# Refining a minibinder against FabG

The binder covers a largely hydrophobic surface near the C-terminus of FabG, a 3-oxoacyl-[acyl-carrier-protein] reductase from Pseudomonadota. Short helices there present leucines and a tryptophan, with arginines along the edges.

Target sequence: MTLRLNPAIADWRARRVWVIGASSGIGAALADELLQAGAEVILSARRAEPMRMLAAGCPGARVETLDVTDPAAWQAAWSHLEAAGALPDFVVFCAADYRPQTCLDLYAEETRRLLDTNLLGVYHGLEVVLPTLARQGRGGVALVASVAGYAGLPGAVVYGPGKAALINLAEILYTELRPRGVAVYLINPGFVATPLTAKNAFAMPALLTPRQAARHIMRGLERGAFEIHFPLRFTVWLKLLRLLPYRLRLPLLARLARP

Starting binder, 86 residues: SEEDKEKAARLMEIFLAFARSGDPDDPEEARRAAELLGDDDDLIRRYREGKLTAFELVVLALFDALQKFDDDEIIEVLAEVARRLR

Predicted starting complex, target first:
């Protein structure tokens, strides 16, 4: 807890942060917290109107619409920001889609759609962003994964593996980019009340508001943590399950997913 | 409270003993958990009724115990577990 794997951030006013998935949920709340802390914020998502509303009256806010699944859109957005002298120092990948889904509900079009947004969209952004950050030897990237990536939870047959892939990717990026001076963060939220999670009909223990989640993220970024996970009363318990041998872990996970 | 933190730390130790042994029905660990929870705990009743393994009793009890704490308090519990394991 006291080991700092990334540089601390004492002052947001000298930073420009690109928040991907900024139209709702955690991304919108994080963008708002960053603006109030004095950062310049680039807000990106498919829908401009929610972001324009968030940006209203904020001179440090810039709206840049973006479909994360489209590599050409990433390139165009990057070129536009470059021409405006507004390239980011930090990129937070917070765009995600979620659907409760069991393995008997798999079909290729939906599987592709979810992975395109939740996983490949991150790769498209990294392809565009990382060469500049690595050459400059500063700045950082943050991947918003999920506690659903910690273990094979039933009902998340596409979402869970996508988030587990992001957890592994963040570790890889850290080992390759930190020696080049680029910070890398992994953000693993527990349950947060968003339009995405409103689709769930079941109890979500330790549920947080998007504002509470954004404050946890801000504190973790400021402290220079690698993994920012919250609330600890839930995430620590889930992390303990990862210590179990499969003969204990799998029957437990199967039972916990049933009412 | 400090009593609640100690209880959580001891439940974590019992959880780790299950992780080490791999035996979900170890009666010694069930007895240790029952000592911490008390006879009128709902999880103890369900265990005695055969509705939970000893391991499941501890996992659920640990979850419940941790829900009482904020993040700083969870860090304190983890530090206490680390001290006990040395």
């Amino acid at each position: 807890m006291t080991l700092r794997l990334n540089p601390a951030i004492a002052d947001w006013r000298a930073r420009r942060v690109w928040v991907i998935g900024a139209s709702s949920g955690i991304g919108a709340a994080l963008a708002d917290e960053l603006l109030q802390a004095g950062a310049e914020v680039i807000l990106s998502a498919r829908r401009a109107e929610p972001m324009r509303m968030l940006a209203a009256g904020c001179p440090g806010a810039r709206v840049e619409t973006l479909d994360v699944t489209d590599p050409a859109a990433w390139q165009a957005a990057w070129s536009h920001l470059e021409a405006a002298g507004a390239l980011p120092d930090f990129v937070v990948f917070c765009a995600a889609d979620y659907r409760p889904q069991t393995c008997l509900d798999l079909y290729a079009e939906e599987t592709r759609r979810l992975l395109d947004t939740n996983l490949l969209g991150v790769y498209h952004g990294l392809e565009v962003v990382l060469p500049t950050l690595a050459r400059q030897g500063r700045g950082g990237v943050a991947l918003v994964a999920s506690v659903a990536g910690y273990a094979g939870l039933p009902g998340a047959v596409v979402y869970g593996p996508g988030k587990a892939a992001l957890i592994n990717l963040a570790e890889i990026l850290y080992t390759e980019l930190r020696p080049r001076g680029v910070a890398v963060y992994l953000i693993n939220p527990g349950f947060v009340a968003t339009p995405l999670t409103a689709k769930n009909a079941f109890a979500m223990p330790a549920l947080l508001t998007p504002r509470q989640a954004a404050r946890h993220i801000m504190r973790g970024l400021e402290r220079g943590a690698f993994e920012i996970h919250f609330p600890l009363r839930f995430t620590v318990w889930l992390k303990l399950l990862r210590l179990l041998p499969y003969r204990l872990r799998l029957p437990l996970l199967a039972r916990l997913a049933r009412p | 409270s400090e009593e609640d933190k100690e209880k959580a730390a001891r439940l974590m130790e019992i959880f780790l003993a299950f992780a080490r042994s791999g035996d979900p029905d170890d009666p010694e660990e069930a007895r240790r958990a029952a000592e911490l929870l008390g006879d009128d705990d709902d999880l103890i009743r369900r265990y005695r009724e055969g509705k939970l393994t000893a391991f499941e009793l501890v996992v659920l009890a640990l979850f419940d115990a941790l829900q009482k704490f904020d993040d700083d308090e969870i860090i304190e519990v983890l530090a206490e577990v680390a001290r006990r394991l040395r």

All structures and binding outcomes here come from computation, and none has been measured. Each candidate makes one edit to the working design, the best sequence so far, and is compared with it.

## Helices 4 and 5 and the N-terminus

The first candidate is F55→V in binder helix 4, where the phenylalanine lies against target L244, L248 and L252. The prediction is that this edit favors binding, and it enters the working design. Valine only grazes L248, but binder A19 now meets target L243, E56 meets L252, and V59 meets L241. Removing the bulky ring probably lets its neighbors settle closer.

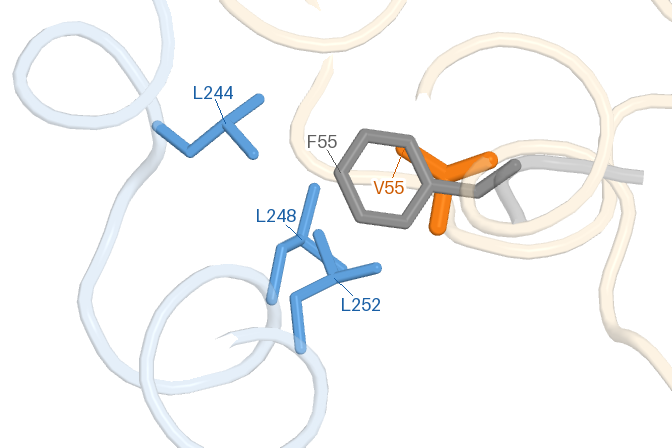
F55→V beside target L244, L248 and L252, with the old side chain gray, the new one orange and target residues blue. In every panel, a dashed line is a polar contact in that particular model; a bond that most other predictions lack is treated as absent in the text.

I74→V shortens a helix 5 residue that rests on target L232, R233 and V236. Against the working design, predicted binding is equivalent, so isoleucine stays. Valine keeps the same partners and binder L66 gains contact with R233, suggesting that the lost methyl group is dispensable.

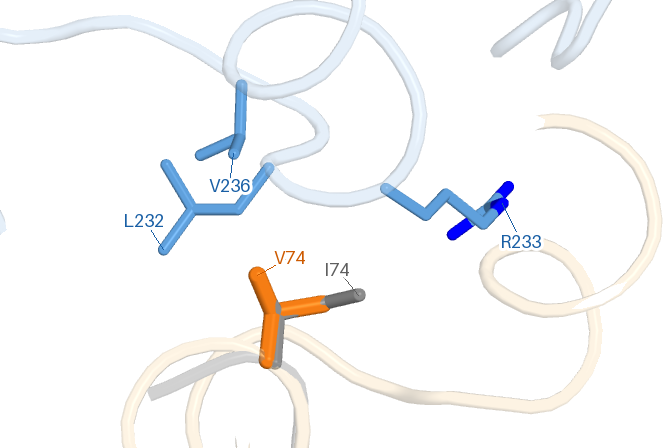
I74→V with target L232, R233 and V236.

L66→E puts an acid in helix 4, where leucine leans on target W237. With this edit present, the binder's hold is expected to loosen sharply. No reliable bound arrangement emerges, possibly because shielding a carboxylate from water is costly on so greasy a surface.

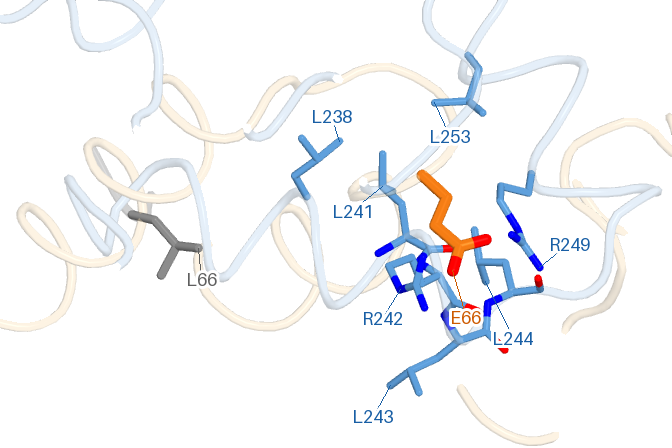
L66→E overlaid on the working design's pose, with target residues including L238, L241 and R242.

S1→G changes the binder's first residue, which has no steady contact with FabG. Once glycine is in the sequence, predicted affinity is essentially unchanged. It makes no lasting contact either, and serine is retained.

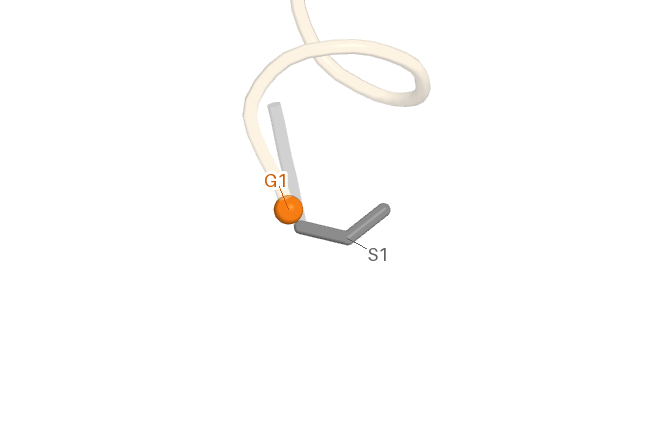
S1→G, with no target residue near enough to draw.

L66→M returns to the leucine beside target W237. This edit seems inconsequential for predicted binding and is set aside. Methionine keeps W237 and also reaches target V236. Together with the glutamate result, this suggests that nonpolar character matters here more than exact shape.

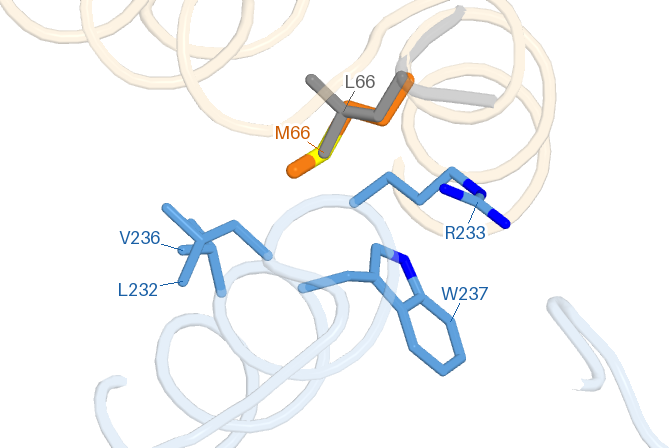
L66→M with target L232, R233, V236 and W237.

## The polar contacts and their surroundings

R46→E reverses a charge in binder helix 3, at a residue with no stable target contact. Compared with the working design, modelled binding is about equal. Glutamate also finds no partner, which probably explains the indifference, and arginine stays.

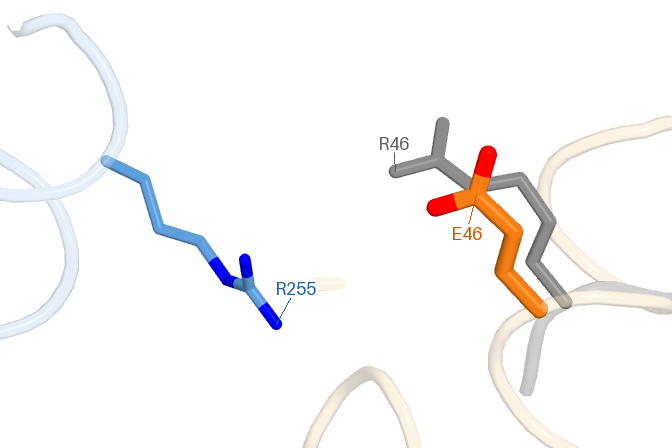
R46→E with target R255.

D71→L replaces a helix 5 aspartate that touches target L232 and hydrogen-bonds to its backbone. Given this edit, the predicted grip slackens greatly. The complex no longer has a dependable pose. Leucine's side chain cannot hydrogen-bond, so it likely removes an anchor that positions the helix.

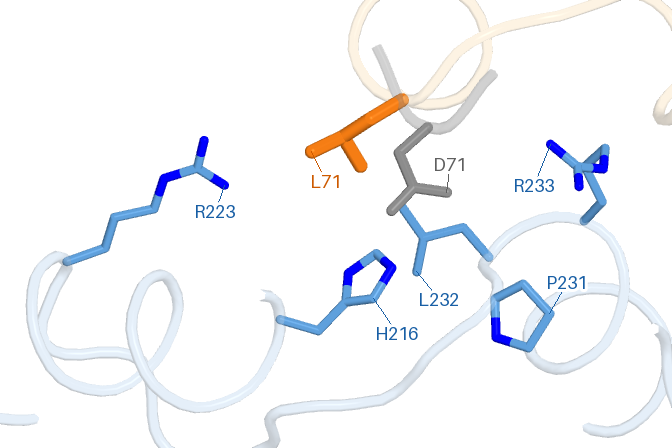
D71→L with target H216, R223, P231, L232 and R233.

L52→E alters a binder loop residue that just brushes target R255. With glutamate in place, computed affinity stays about level, and the edit is not kept. E52 forms a salt bridge with R255, and binder D71 gains a hydrogen bond to target H216. Exposed ion pairs compete with water, which may be why these contacts bring no clear gain.

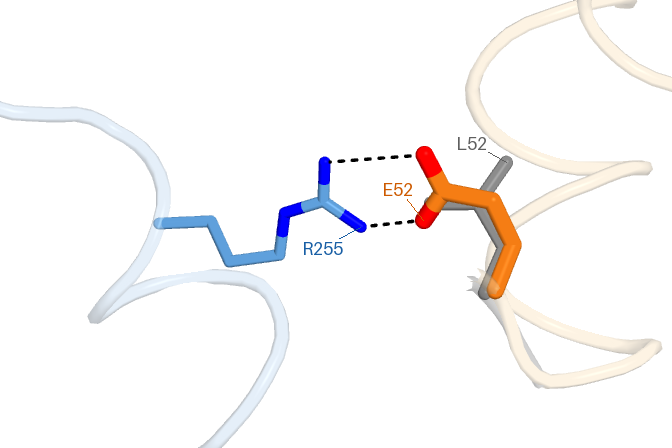
L52→E with target R255.

I74→Q introduces an amide where isoleucine meets target L232, R233 and V236. In the model, this edit appears strongly unfavorable to binding. The binder's placement becomes uncertain. Since valine is tolerated, the likely problem is a polar group in a nonpolar niche.

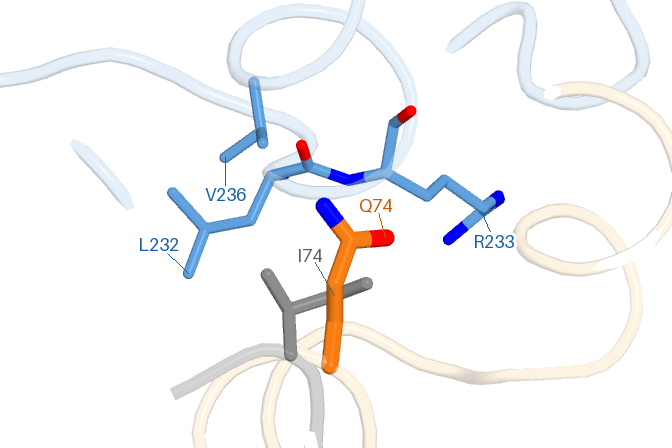
I74→Q with target L232, R233 and V236.

G22→M adds a side chain to a binder loop glycine whose backbone hydrogen-bonds to target R247. Relative to the working design, predicted binding is far weaker. The model cannot place this candidate with confidence. The loop may need a backbone shape that glycine adopts easily, or may lack room for a large side chain.

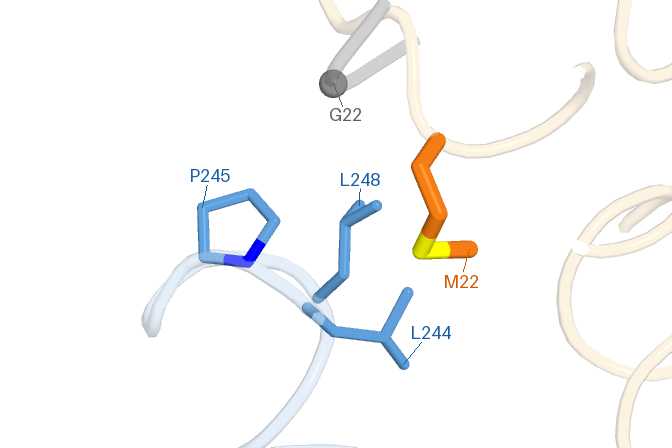
G22→M overlaid on the working design's pose, with target L244, P245 and L248.

K51→D swaps the charge of a binder loop lysine that lightly touches target R255. With aspartate there, the binder's hold is expected to stay much the same. D51 makes a salt bridge and a backbone hydrogen bond with R255, but pairing with this arginine again adds little, perhaps because water competes. Lysine remains.

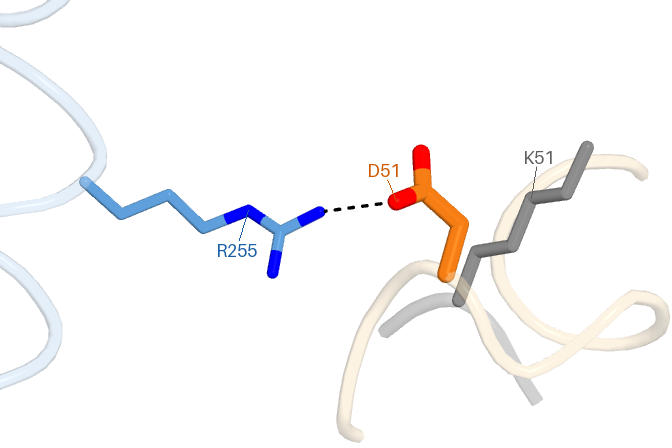
K51→D with target R255.

## Around W237 and V236, and along the rim

L62→R places a long, charged side chain in helix 4, where leucine sits against target W237. Once arginine is in, predicted affinity is much lower. No trustworthy pose is found. Arginine can stack on tryptophan, but here its length and charge are probably hard to accommodate.

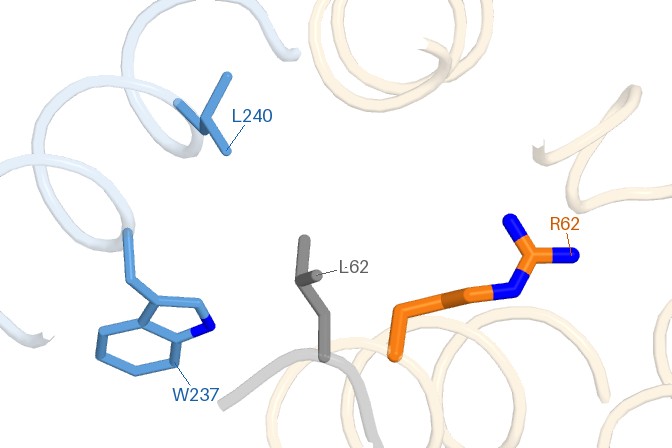
L62→R overlaid on the working design's pose, with target W237 and L240.

L78→Q changes a helix 5 leucine in contact with target V236. The edit seems to make little difference to modelled binding, so leucine stays. Glutamine still rests on V236. This position may be more open to water than position 74, letting the amide stay solvated.

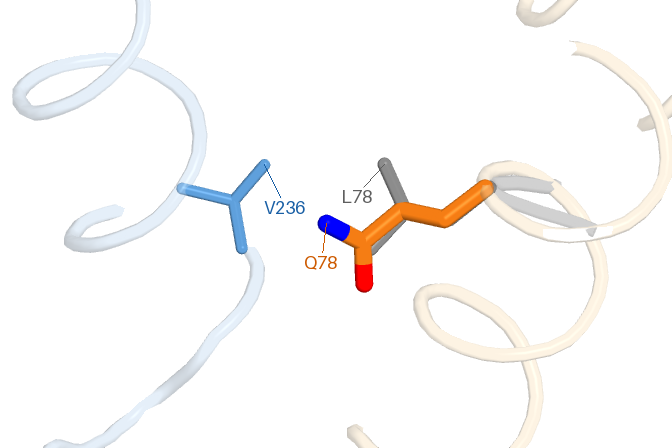
L78→Q with target V236.

G22→F puts an aromatic ring on the glycine whose backbone bonds to target R247. Set against the working design, computed binding is weaker. Phenylalanine touches target P245, but the R247 hydrogen bond is gone. As with methionine, a large residue probably disturbs the loop.

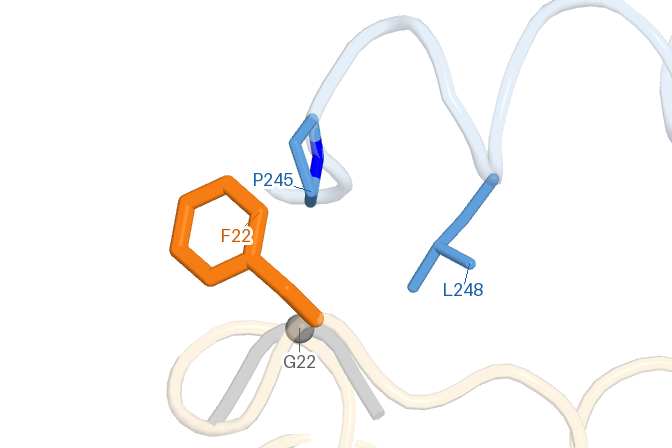
G22→F with target P245 and L248.

L62→T gives the binder a smaller, partly polar residue in place of the leucine against target W237. With threonine present, the hold is predicted to tighten, and the edit joins the working design. T62 still contacts W237 and adds no new partner, so the contacts do not explain the gain. A preference for compact side chains would fit both this result and the arginine one.

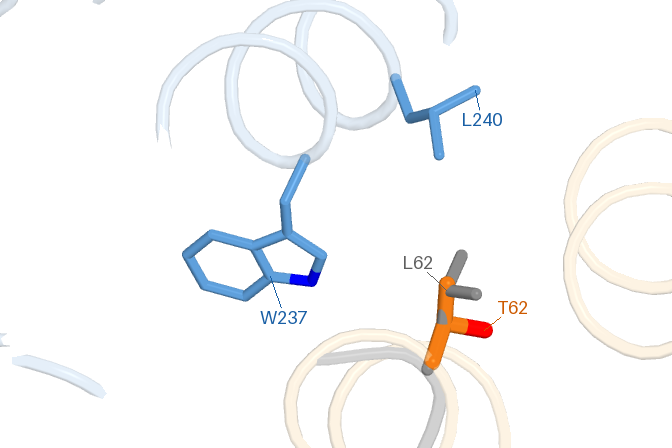
L62→T with target W237 and L240.

K51→E edits the loop lysine, whose backbone now hydrogen-bonds to target R255. After this edit, expected affinity is about the same, and lysine is kept. Glutamate makes only glancing contact with R255. With both acids tolerated, charge at this position seems unimportant.

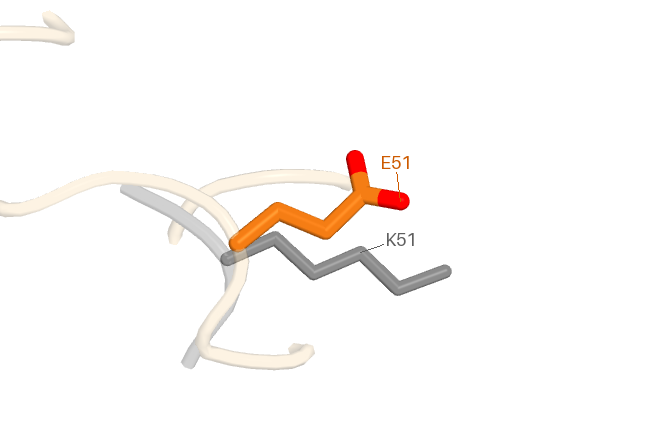
K51→E, with no target residue near enough to draw.

F18→M replaces a helix 1 ring that skims target L244 and L248. The edit appears neutral for predicted binding and is not adopted. Methionine only brushes L248, consistent with a marginal role for this position.

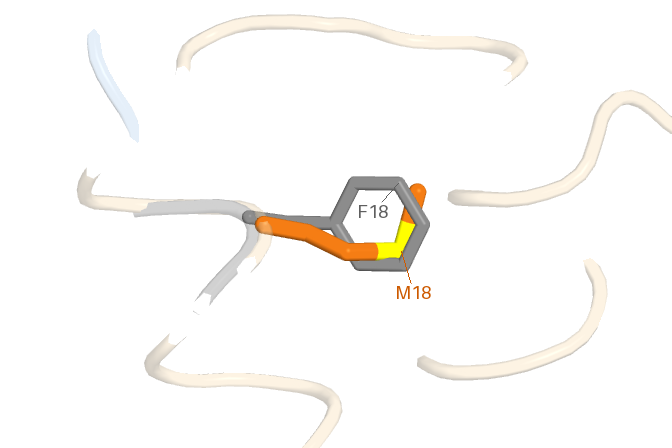
F18→M, with no target residue near enough to draw.

## The assembled interface

The best design overall carries F55→V and L62→T. It is predicted to bind far better than the starting binder, and its modelled interface is confident.

Final binder sequence: SEEDKEKAARLMEIFLAFARSGDPDDPEEARRAAELLGDDDDLIRRYREGKLTAVELVVLATFDALQKFDDDEIIEVLAEVARRLR

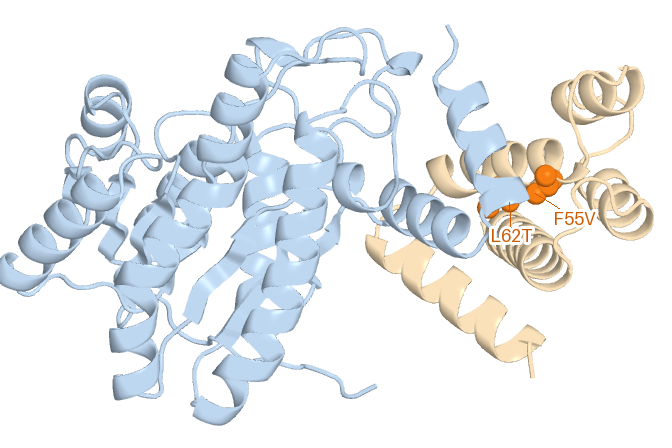
The whole final complex, with the target pale blue, the binder pale orange and the side chains that differ from the start as orange spheres.

## What this surface asks of a binder

The predictions favor a close-fitting, mostly nonpolar face. Binder V59, T62, F63 and L66 gather around target W237, while M12, F15 and A19 cover the leucines from target L240 to L244. Binder I74, I75 and L78 line target L232 and V236. Binder Q67 hydrogen-bonds to the backbone of target R233, and E56 pairs with target R255. Several of these positions are never edited, so their roles rest on modelled contacts alone.

Among the edited binder positions, the predictions favor compact side chains at 55 and 62, namely valine and threonine. They favor nonpolar ones at 66 (leucine or methionine) and 74 (isoleucine or valine). They also support keeping G22, whose backbone bonds to target R247, and D71, which bonds to target H216 and the L232 backbone.

The changes to avoid, by these predictions, are charge at 62 or 66, a polar amide at 74, bulk at 22 and a hydrophobic replacement at 71. Positions 1, 18, 46, 51, 52 and 78 tolerate the edits tried, and extra salt bridges to target R255 bring no clear predicted benefit.